# Redesigning a nanobody against an EthD domain-containing protein

The target is a bacterial EthD domain-containing protein: MIKRVSFLRRKEGMDREAFLAHWTGPHAAIVRQLPGLRGLRFGRVQSWTPEEAAWDGVGEVWFDSIEAAHEAFATEPYLAMLIADRKLFIGEAQSCFVEEQTVVPPPDGR

The starting binder is a nanobody, numbered sequentially like the target: QVQLVESGGGLVQAGGSLRLACIASGRTSSIVTVAWFRQAPGKEREFVAAINLEFGITYYGESVKGRFTISRDNAKNTVYLQMNRLKPEDTAVYFCAAFPRGGRLRSGDLSTYFWGQGTQVTVSS

Here is the predicted structure of the unmutated complex.
């Protein structure tokens, strides 16, 4: 099991709530259909230093492997839809793949 | 099951217009995304346009952006592709495909999507 973590910043001048609504609505609707998707989670960034907050959201998607993730994101129509949709609301994004090791299990229902 | 029938293809001169229709029947309420693809002789299938039926948001391939418009008529279970300012390079067989909710496909398995038979569009110079 592999997770892709993405840090997202809204487009310059975009309202933060408009960014969050598009991300969790139309954008999520595309991601939900990706072949081999095992999980999807959106985190709305909560900053205790809001003047220096670089990111608006953290997205997490799970796949069986990096190869499965690459194949999923390369699948049409989702590839073309995701490329076009990101231009509507994302100003900057950074992503990496992580292999998770649970040290302390998260709370129930998480 | 969902069945898709394309119509509206034909021969048109460069600069002309055509409107393709993709008519869906069967269990259409499960469809979330409808897309148009095209395939020219000797070429790989190319994405043309898609519409998300839940949000009404449309997406286009770069080669057709600004010239083609995808739209829907929910009352008729029909998705249209309006093709304007047609060029000889738009000549291809055009296919519509439907992507159901909860019918999530395994990676690389496009055979579980619903596909139409295709309609020929020929643009003469």
């Amino acid at each position: 099991m592999i997770k892709r973590v993405s840090f997202l910043r809204r487009k310059e001048g975009m309202d933060r709530e408009a960014f969050l609504a598009h991300w969790t609505g139309p954008h999520a609707a595309i991601v939900r259909q990706l072949p081999g998707l095992r999980g999807l989670r959106f985190g709305r960034v909560q900053s205790w230093t809001p003047e220096e907050a670089a990111w608006d959201g953290v997205g997490e998607v799970w796949f069986d492997s990096i190869e499965a993730a690459h194949e999923a994101f390369a699948t049409e129509p989702y590839l073309a839809m995701l490329i076009a949709d990101r231009k509507l609301f994302i100003g900057e994004a950074q992503s990496c793949f992580v292999e998770e090791q649970t040290v302390v299990p998260p709370p129930d229902g998480r | 099951q969902v069945q898709l029938v394309e119509s509206g293809g034909g021969l048109v001169q460069a600069g002309g217009s055509l409107r393709l229709a993709c008519i869906a029947s069967g269990r259409t309420s499960s469809i979330v995304t409808v897309a148009w693809f095209r395939q020219a002789p000797g070429k790989e299938r190319e994405f043309v346009a898609a519409i998300n039926l839940e949000f009404g948001i449309t997406y286009y391939g770069e080669s057709v952006k600004g010239r083609f418009t995808i739209s829907r008529d929910n009352a008729k279970n029909t998705v249209y592709l309006q093709m304007n300012r047609l060029k000889p390079e738009d000549t291809a067989v055009y296919f519509c495909a439907a992507f159901p909710r909860g019918g999530r496909l395994r990676s690389g398995d496009l055979s579980t999507y619903f596909w139409g038979q295709g309609t020929q569009v020929t643009v003469s110079s």

All structures and outcomes here are computational predictions, not experimental measurements.

## F55W, Y59K and S107Y

Binder residue F55, in CDR2, rests against target G25, P26 and A29. In the same loop, Y59 lies on target I30, M81, A84 and D85 and hydrogen-bonds to D85, while S107 in CDR3 has no consistent contact.

By the score, the variant is far inferior to the starting design, which remains the running best. No reliable pose emerges. Lysine could pair with aspartate but lacks tyrosine's broad ring, a possible cost that cannot be separated from the other replacements.

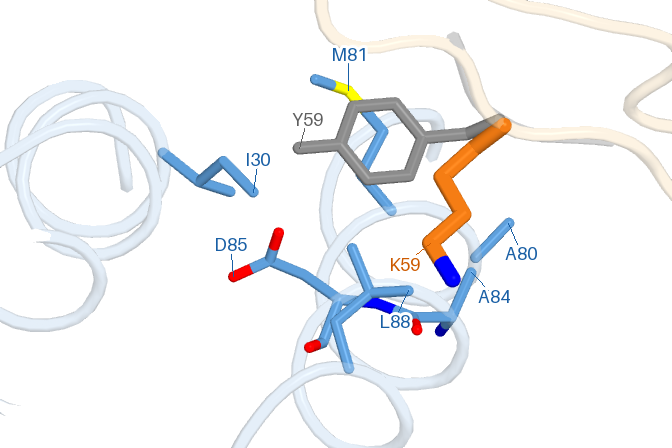
Y59K laid onto the earlier pose near target I30, M81 and D85, with the old side chain gray, the new one orange and target residues blue. The close-ups each come from a single predicted structure, whose polar contacts are dashed; some don't hold up in repeat predictions, and the text doesn't count them.

## A50P, Y59H and S107A

In the binder's CDR2, A50 touches target M81, and Y59 spans I30, M81, A84 and D85. Binder S107 has no regular partner.

This variant is inferior by the score, and its placement on the target is uncertain. Proline may strain the backbone, and the shorter histidine may fall short of tyrosine's partners.

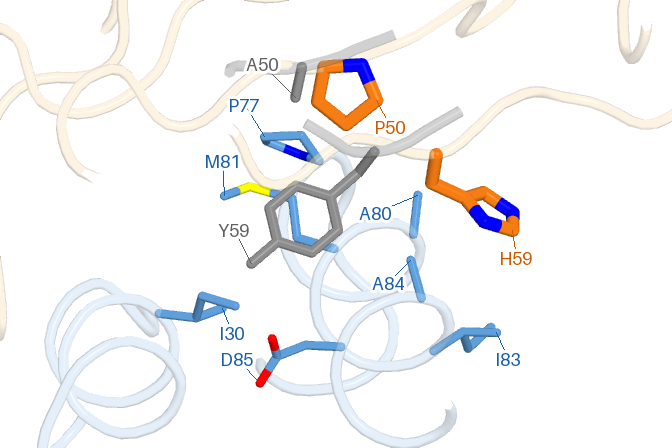
Y59H and A50P with target I30, M81, A84 and D85.

## R101D and Y113N

Both positions lie in the binder's CDR3. R101 holds a positive charge close to target R32, and Y113 both leans on and hydrogen-bonds to target Y78.

The score rates this variant far superior, making it the running best. D101 forms a salt bridge with target R32, while N113 only grazes Y78. Turning repulsion into attraction plausibly helps in this setting, although neither replacement can be credited alone.

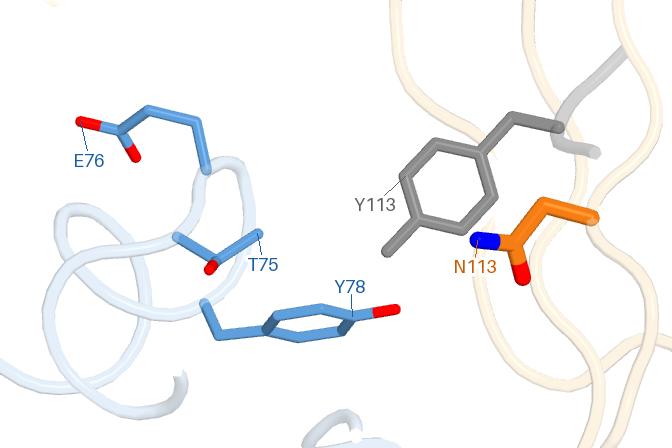
Y113N beside target T75, E76 and Y78.

## V32F and N52D

Binder V32, in CDR1, sits against target Q33. N52, in CDR2, just brushes target A29.

The result is far inferior to the running best by the score. The binder shifts: F32 now meets target R86, I90, E92 and A93, and D52 forms a salt bridge with R86. Binder Y59 loses its packing and hydrogen bond with target D85. The new contacts apparently fail to compensate for disturbing the original fit.

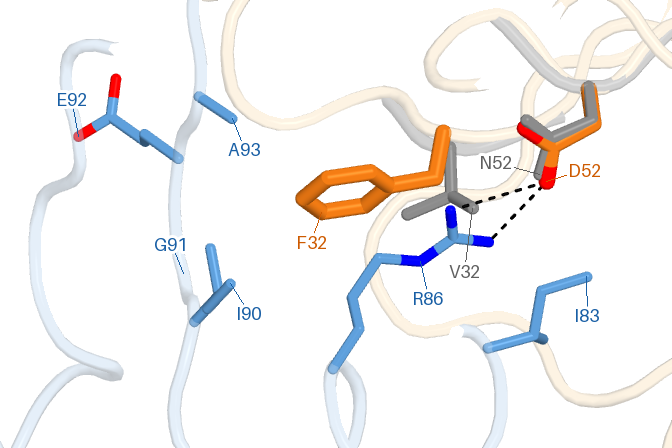
V32F and N52D near target R86, I90, E92 and A93, with the old binder laid onto the new pose.

## F55H, G102T and L105Y

In the running best, binder F55 covers target G25 and P26. In CDR3, G102 shares a backbone hydrogen bond with target R32, and L105 lies along target L37, R38 and G39.

By the score, the combination is inferior. H55 keeps both neighbors, T102 bonds to the backbone of target Q33 instead, and Y105 finds no lasting contact. Lost leucine packing, reduced loop flexibility or the more polar ring at 55 could each contribute.

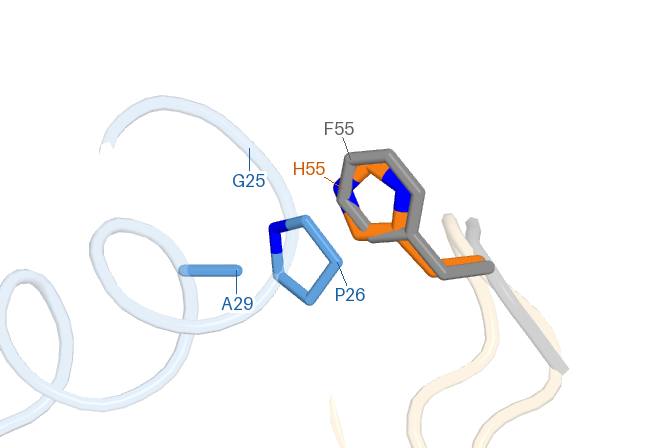
F55H with target G25, P26 and A29.

## T33V and Y59I

Binder T33, in CDR1, hydrogen-bonds to target Q33 and touches M81. Binder Y59 bonds to target D85 while covering I30, M81 and A84.

This pair proves far inferior by the score and yields no dependable pose. Both replacements remove a hydrogen-bonding hydroxyl, and isoleucine also gives up the ring, so polar anchoring and shape may suffer together.

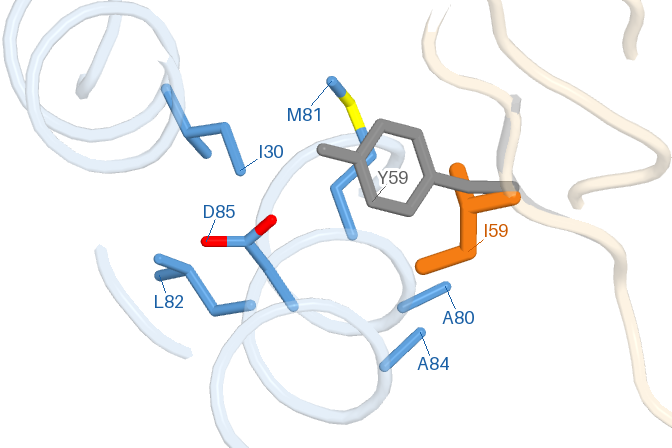
Y59I laid onto the earlier pose near target I30, M81 and D85.

## T33F, F99Y and N113Y

Binder T33 contacts target Q33 and M81. In CDR3, F99 rests on target P77 and Y78, and N113 skims Y78.

The variant is about level with the running best by the score and is not adopted. F33 loses the hydrogen bond but packs against target A29, I30, Q33 and M81. Y99 keeps only P77, and Y113 makes no stable contact. Broader packing at 33 may offset the missing bond.

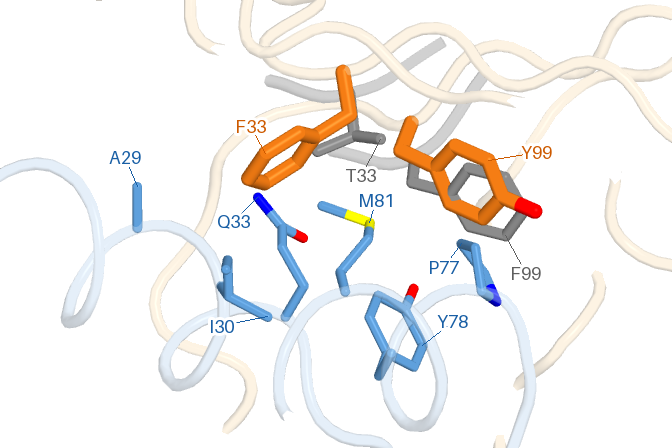
T33F and F99Y with target A29, I30, Q33, P77, Y78 and M81.

## F99Y

Here the only change is a hydroxyl added to binder F99, whose ring touches target P77 and Y78.

The score is essentially unchanged, and the running best stands. Y99 loses Y78 but stays on P77, suggesting that a six-membered aromatic ring against this proline supplies most of what the position needs.

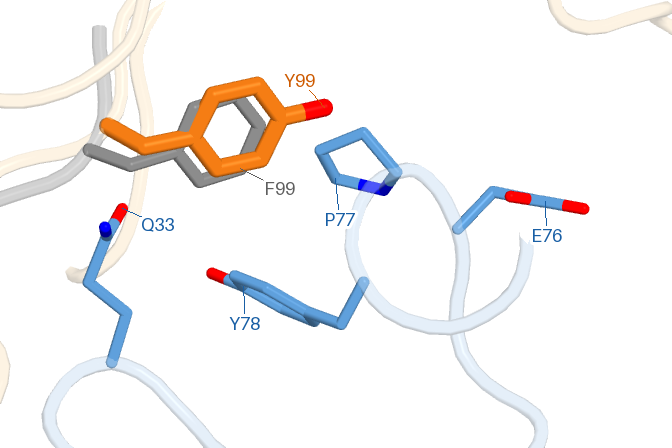
F99Y beside target P77 and Y78.

## D101F and L105Y

Binder D101 forms the salt bridge with target R32, and binder L105 contacts target L37, R38 and G39.

The score places this variant below the running best, as plainly inferior. Both new rings settle against target R32, and the binder's framework residue F47 loses contact with target E76. Aromatic rings can pack well on arginine, but here they seem not to repay the several interactions surrendered.

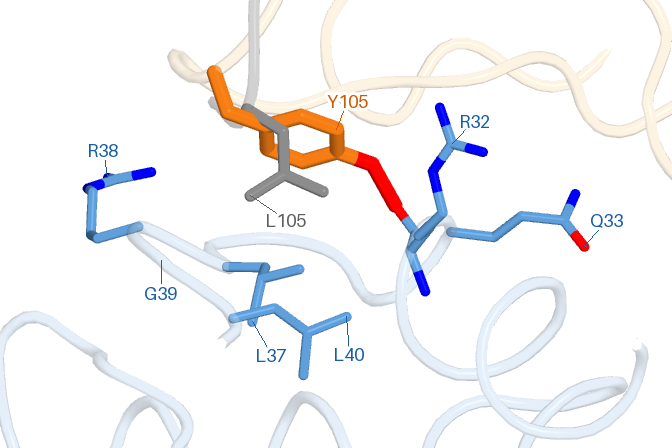
L105Y with target R32, L37, R38 and G39.

## T33S, F99H and L105V

Binder T33 contacts target Q33 and M81, F99 covers P77 and Y78, and L105 reaches the target stretch from L37 to G39.

Together the replacements are far inferior by the score. S33 retains the hydrogen bond to Q33 but loses M81, and V105 has no persistent contact. H99 stays on P77 and hydrogen-bonds to Y78. Each side chain is smaller, so lost nonpolar packing probably accumulates.

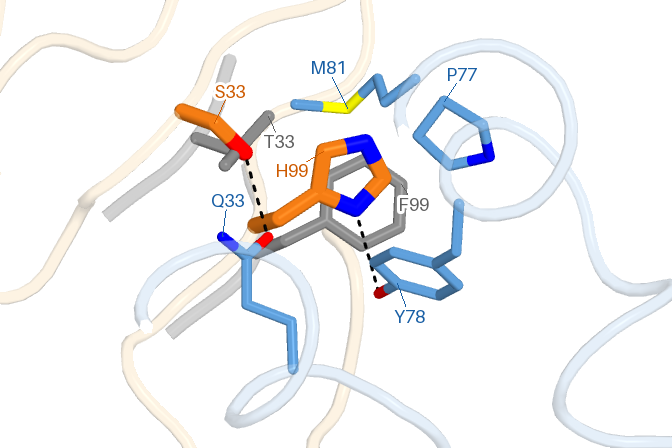
F99H and T33S with target Q33, P77, Y78 and M81.

## F55H and Y59F

Binder F55 lies over target G25 and P26. Binder Y59 packs against target I30, M81, A84 and D85, with its hydroxyl bonded to D85.

Judged by the score, the variant is far inferior. H55 touches A29 in place of G25 and P26, while F59 keeps I30, M81 and D85 but loses A84 and the hydrogen bond. The hydroxyl may well matter, though the accompanying histidine prevents a firm conclusion.

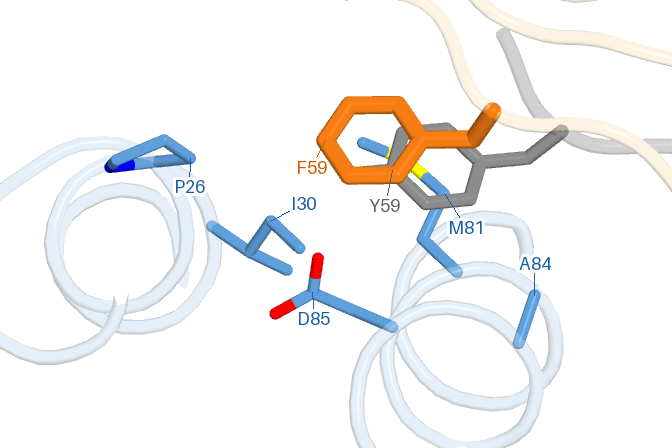
Y59F with target I30, M81, A84 and D85.

## F55V

Valine replaces the binder's F55 ring, which rests on target G25 and P26.

This single replacement is far inferior by the score. V55 scarcely reaches P26, and the pose moves. Glycine and proline expose a shallow helical surface that a flat ring probably covers much better than a short, branched side chain.

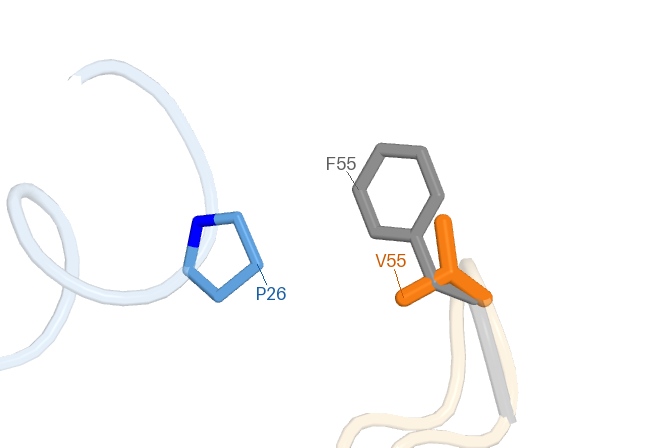
F55V near target P26, with the old binder laid onto the new pose.

## F99H

Histidine alone replaces binder F99, the ring against target P77 and Y78.

The variant comes out inferior by the score. H99 keeps P77 and gains a hydrogen bond to Y78, which seems a poor exchange for a larger, less polar ring. The decline is milder than with T33S and L105V present, implying that one or both of those add a cost.

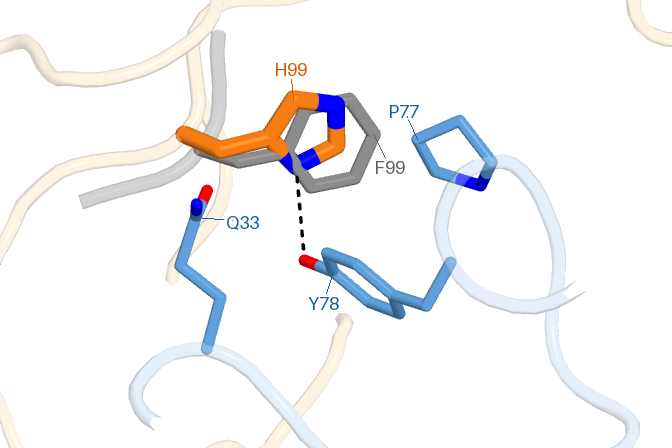
F99H with target Q33, P77 and Y78.

## V32A, V34I and D101R

In the binder's CDR1, V32 touches target Q33, and V34 has no regular target contact. D101 is salt-bridged to target R32.

By the score this variant is superior, and it becomes the running best. A32 only brushes Q33, I34 remains out of contact, and R101 packs against target R32 despite their like charges. New backbone hydrogen bonds link binder P100 to target Q33, and binder G102 and G103 to R32. A better-seated CDR3 may outweigh the repulsion. No single replacement can claim the gain, but the salt bridge is evidently dispensable.

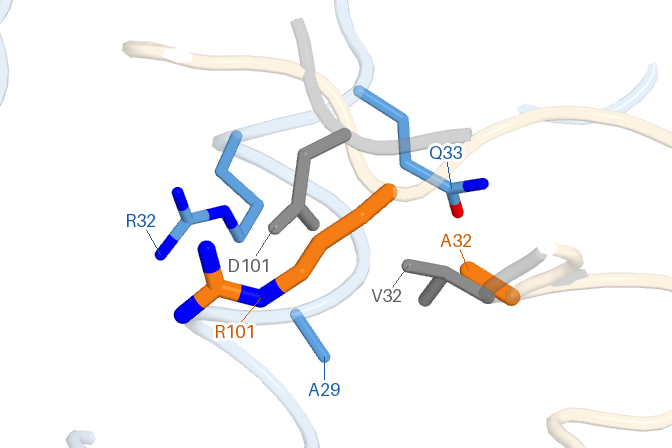
D101R and V32A with target A29, R32 and Q33.

## F55I and R104Y

Binder F55 now covers target G25, P26 and A29, while R104 in CDR3 lightly touches target R32.

The score marks the variant as far inferior. I55 keeps P26 and A29 but loses G25, and Y104 just reaches target L37. The pose shifts, separating binder Y59 from target D85 and breaking the bond between binder P100 and target Q33. As with valine, a branched side chain may substitute poorly for the ring, although R104Y could share responsibility.

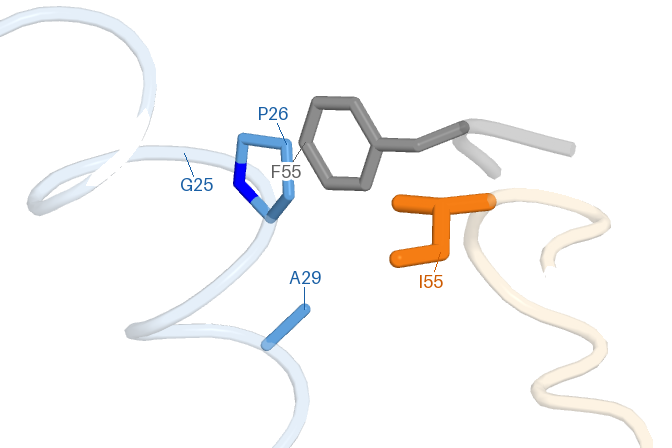
F55I with target G25, P26 and A29.

## F99R

Arginine replaces binder F99, which in the running best rests on target P77.

This variant is far inferior by the score, with no trustworthy pose. A flexible, charged side chain probably suits the nonpolar proline surface poorly, consistent with tyrosine being tolerated and histidine disfavored.

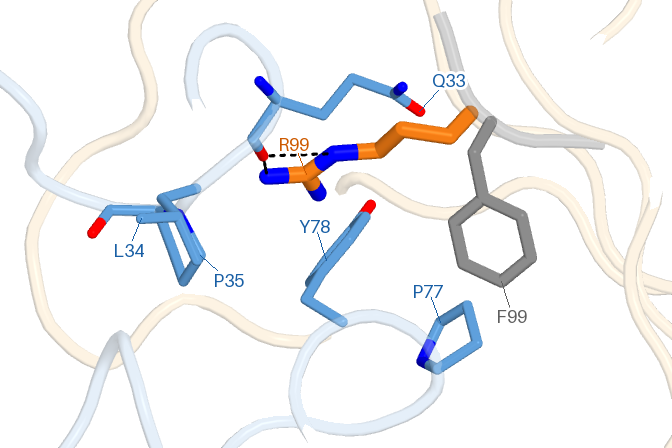
F99R near target Q33, P77 and Y78.

## N52L

Leucine replaces binder N52, a polar CDR2 residue that only grazes target A29.

The variant is superior by the score and becomes the running best. L52 packs against target P26, A29, I30 and M81. Binder A32 gains packing on target Q33, although P100 loses its backbone bond there. Leucine likely fills an underused hydrophobic space between the target's helices, a role the aspartate tried earlier could not serve.

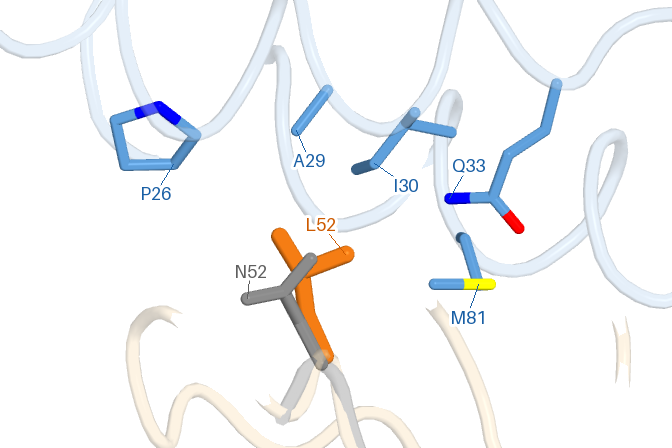
N52L with target P26, A29, I30, Q33 and M81.

## The final design

The N52L variant is the best overall: QVQLVESGGGLVQAGGSLRLACIASGRTSSIATIAWFRQAPGKEREFVAAILLEFGITYYGESVKGRFTISRDNAKNTVYLQMNRLKPEDTAVYFCAAFPRGGRLRSGDLSTNFWGQGTQVTVSS

It carries V32A, V34I, N52L and Y113N, with position 101 back to arginine. By the score it is far superior to the start, and its interface is predicted with confidence.

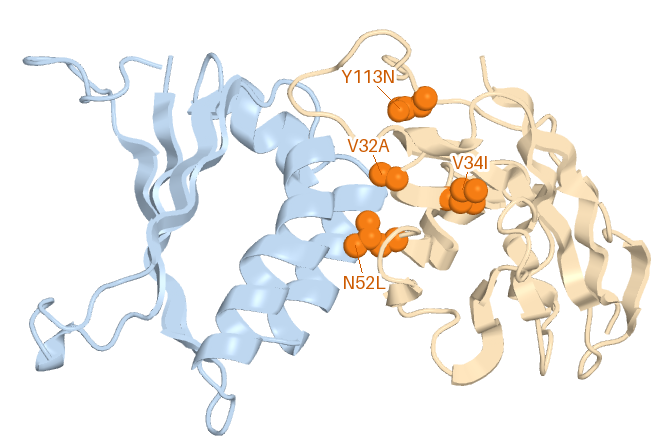
The final complex, with the target pale blue, the binder pale orange and side chains that differ from the start as orange spheres.

## What this target wants from a binder

The predictions favor nonpolar coverage of the helical surface formed by target G25, P26, A29, I30, P77 and M81. The clearest single-replacement evidence supports leucine at binder position 52, phenylalanine at 55, and phenylalanine or tyrosine at 99. Binder A35, F37, F47 and I57 add packing but are never varied.

Polar contacts border this patch. Binder Y59 combines packing with a hydrogen bond to target D85, and every variant replacing it is inferior, though none changes it alone. Binder T33 bonds to target Q33, but phenylalanine is tolerated there in one combination. Binder residues 101 to 103 hold target R32 through backbone hydrogen bonds, with no acidic side chain required.

The predictions disfavor small or branched residues at 55, histidine or arginine at 99, and combinations that pull binder Y59 away from target D85. An added salt bridge or hydrogen bond is not expected to strengthen binding reliably when it comes at the expense of this packing.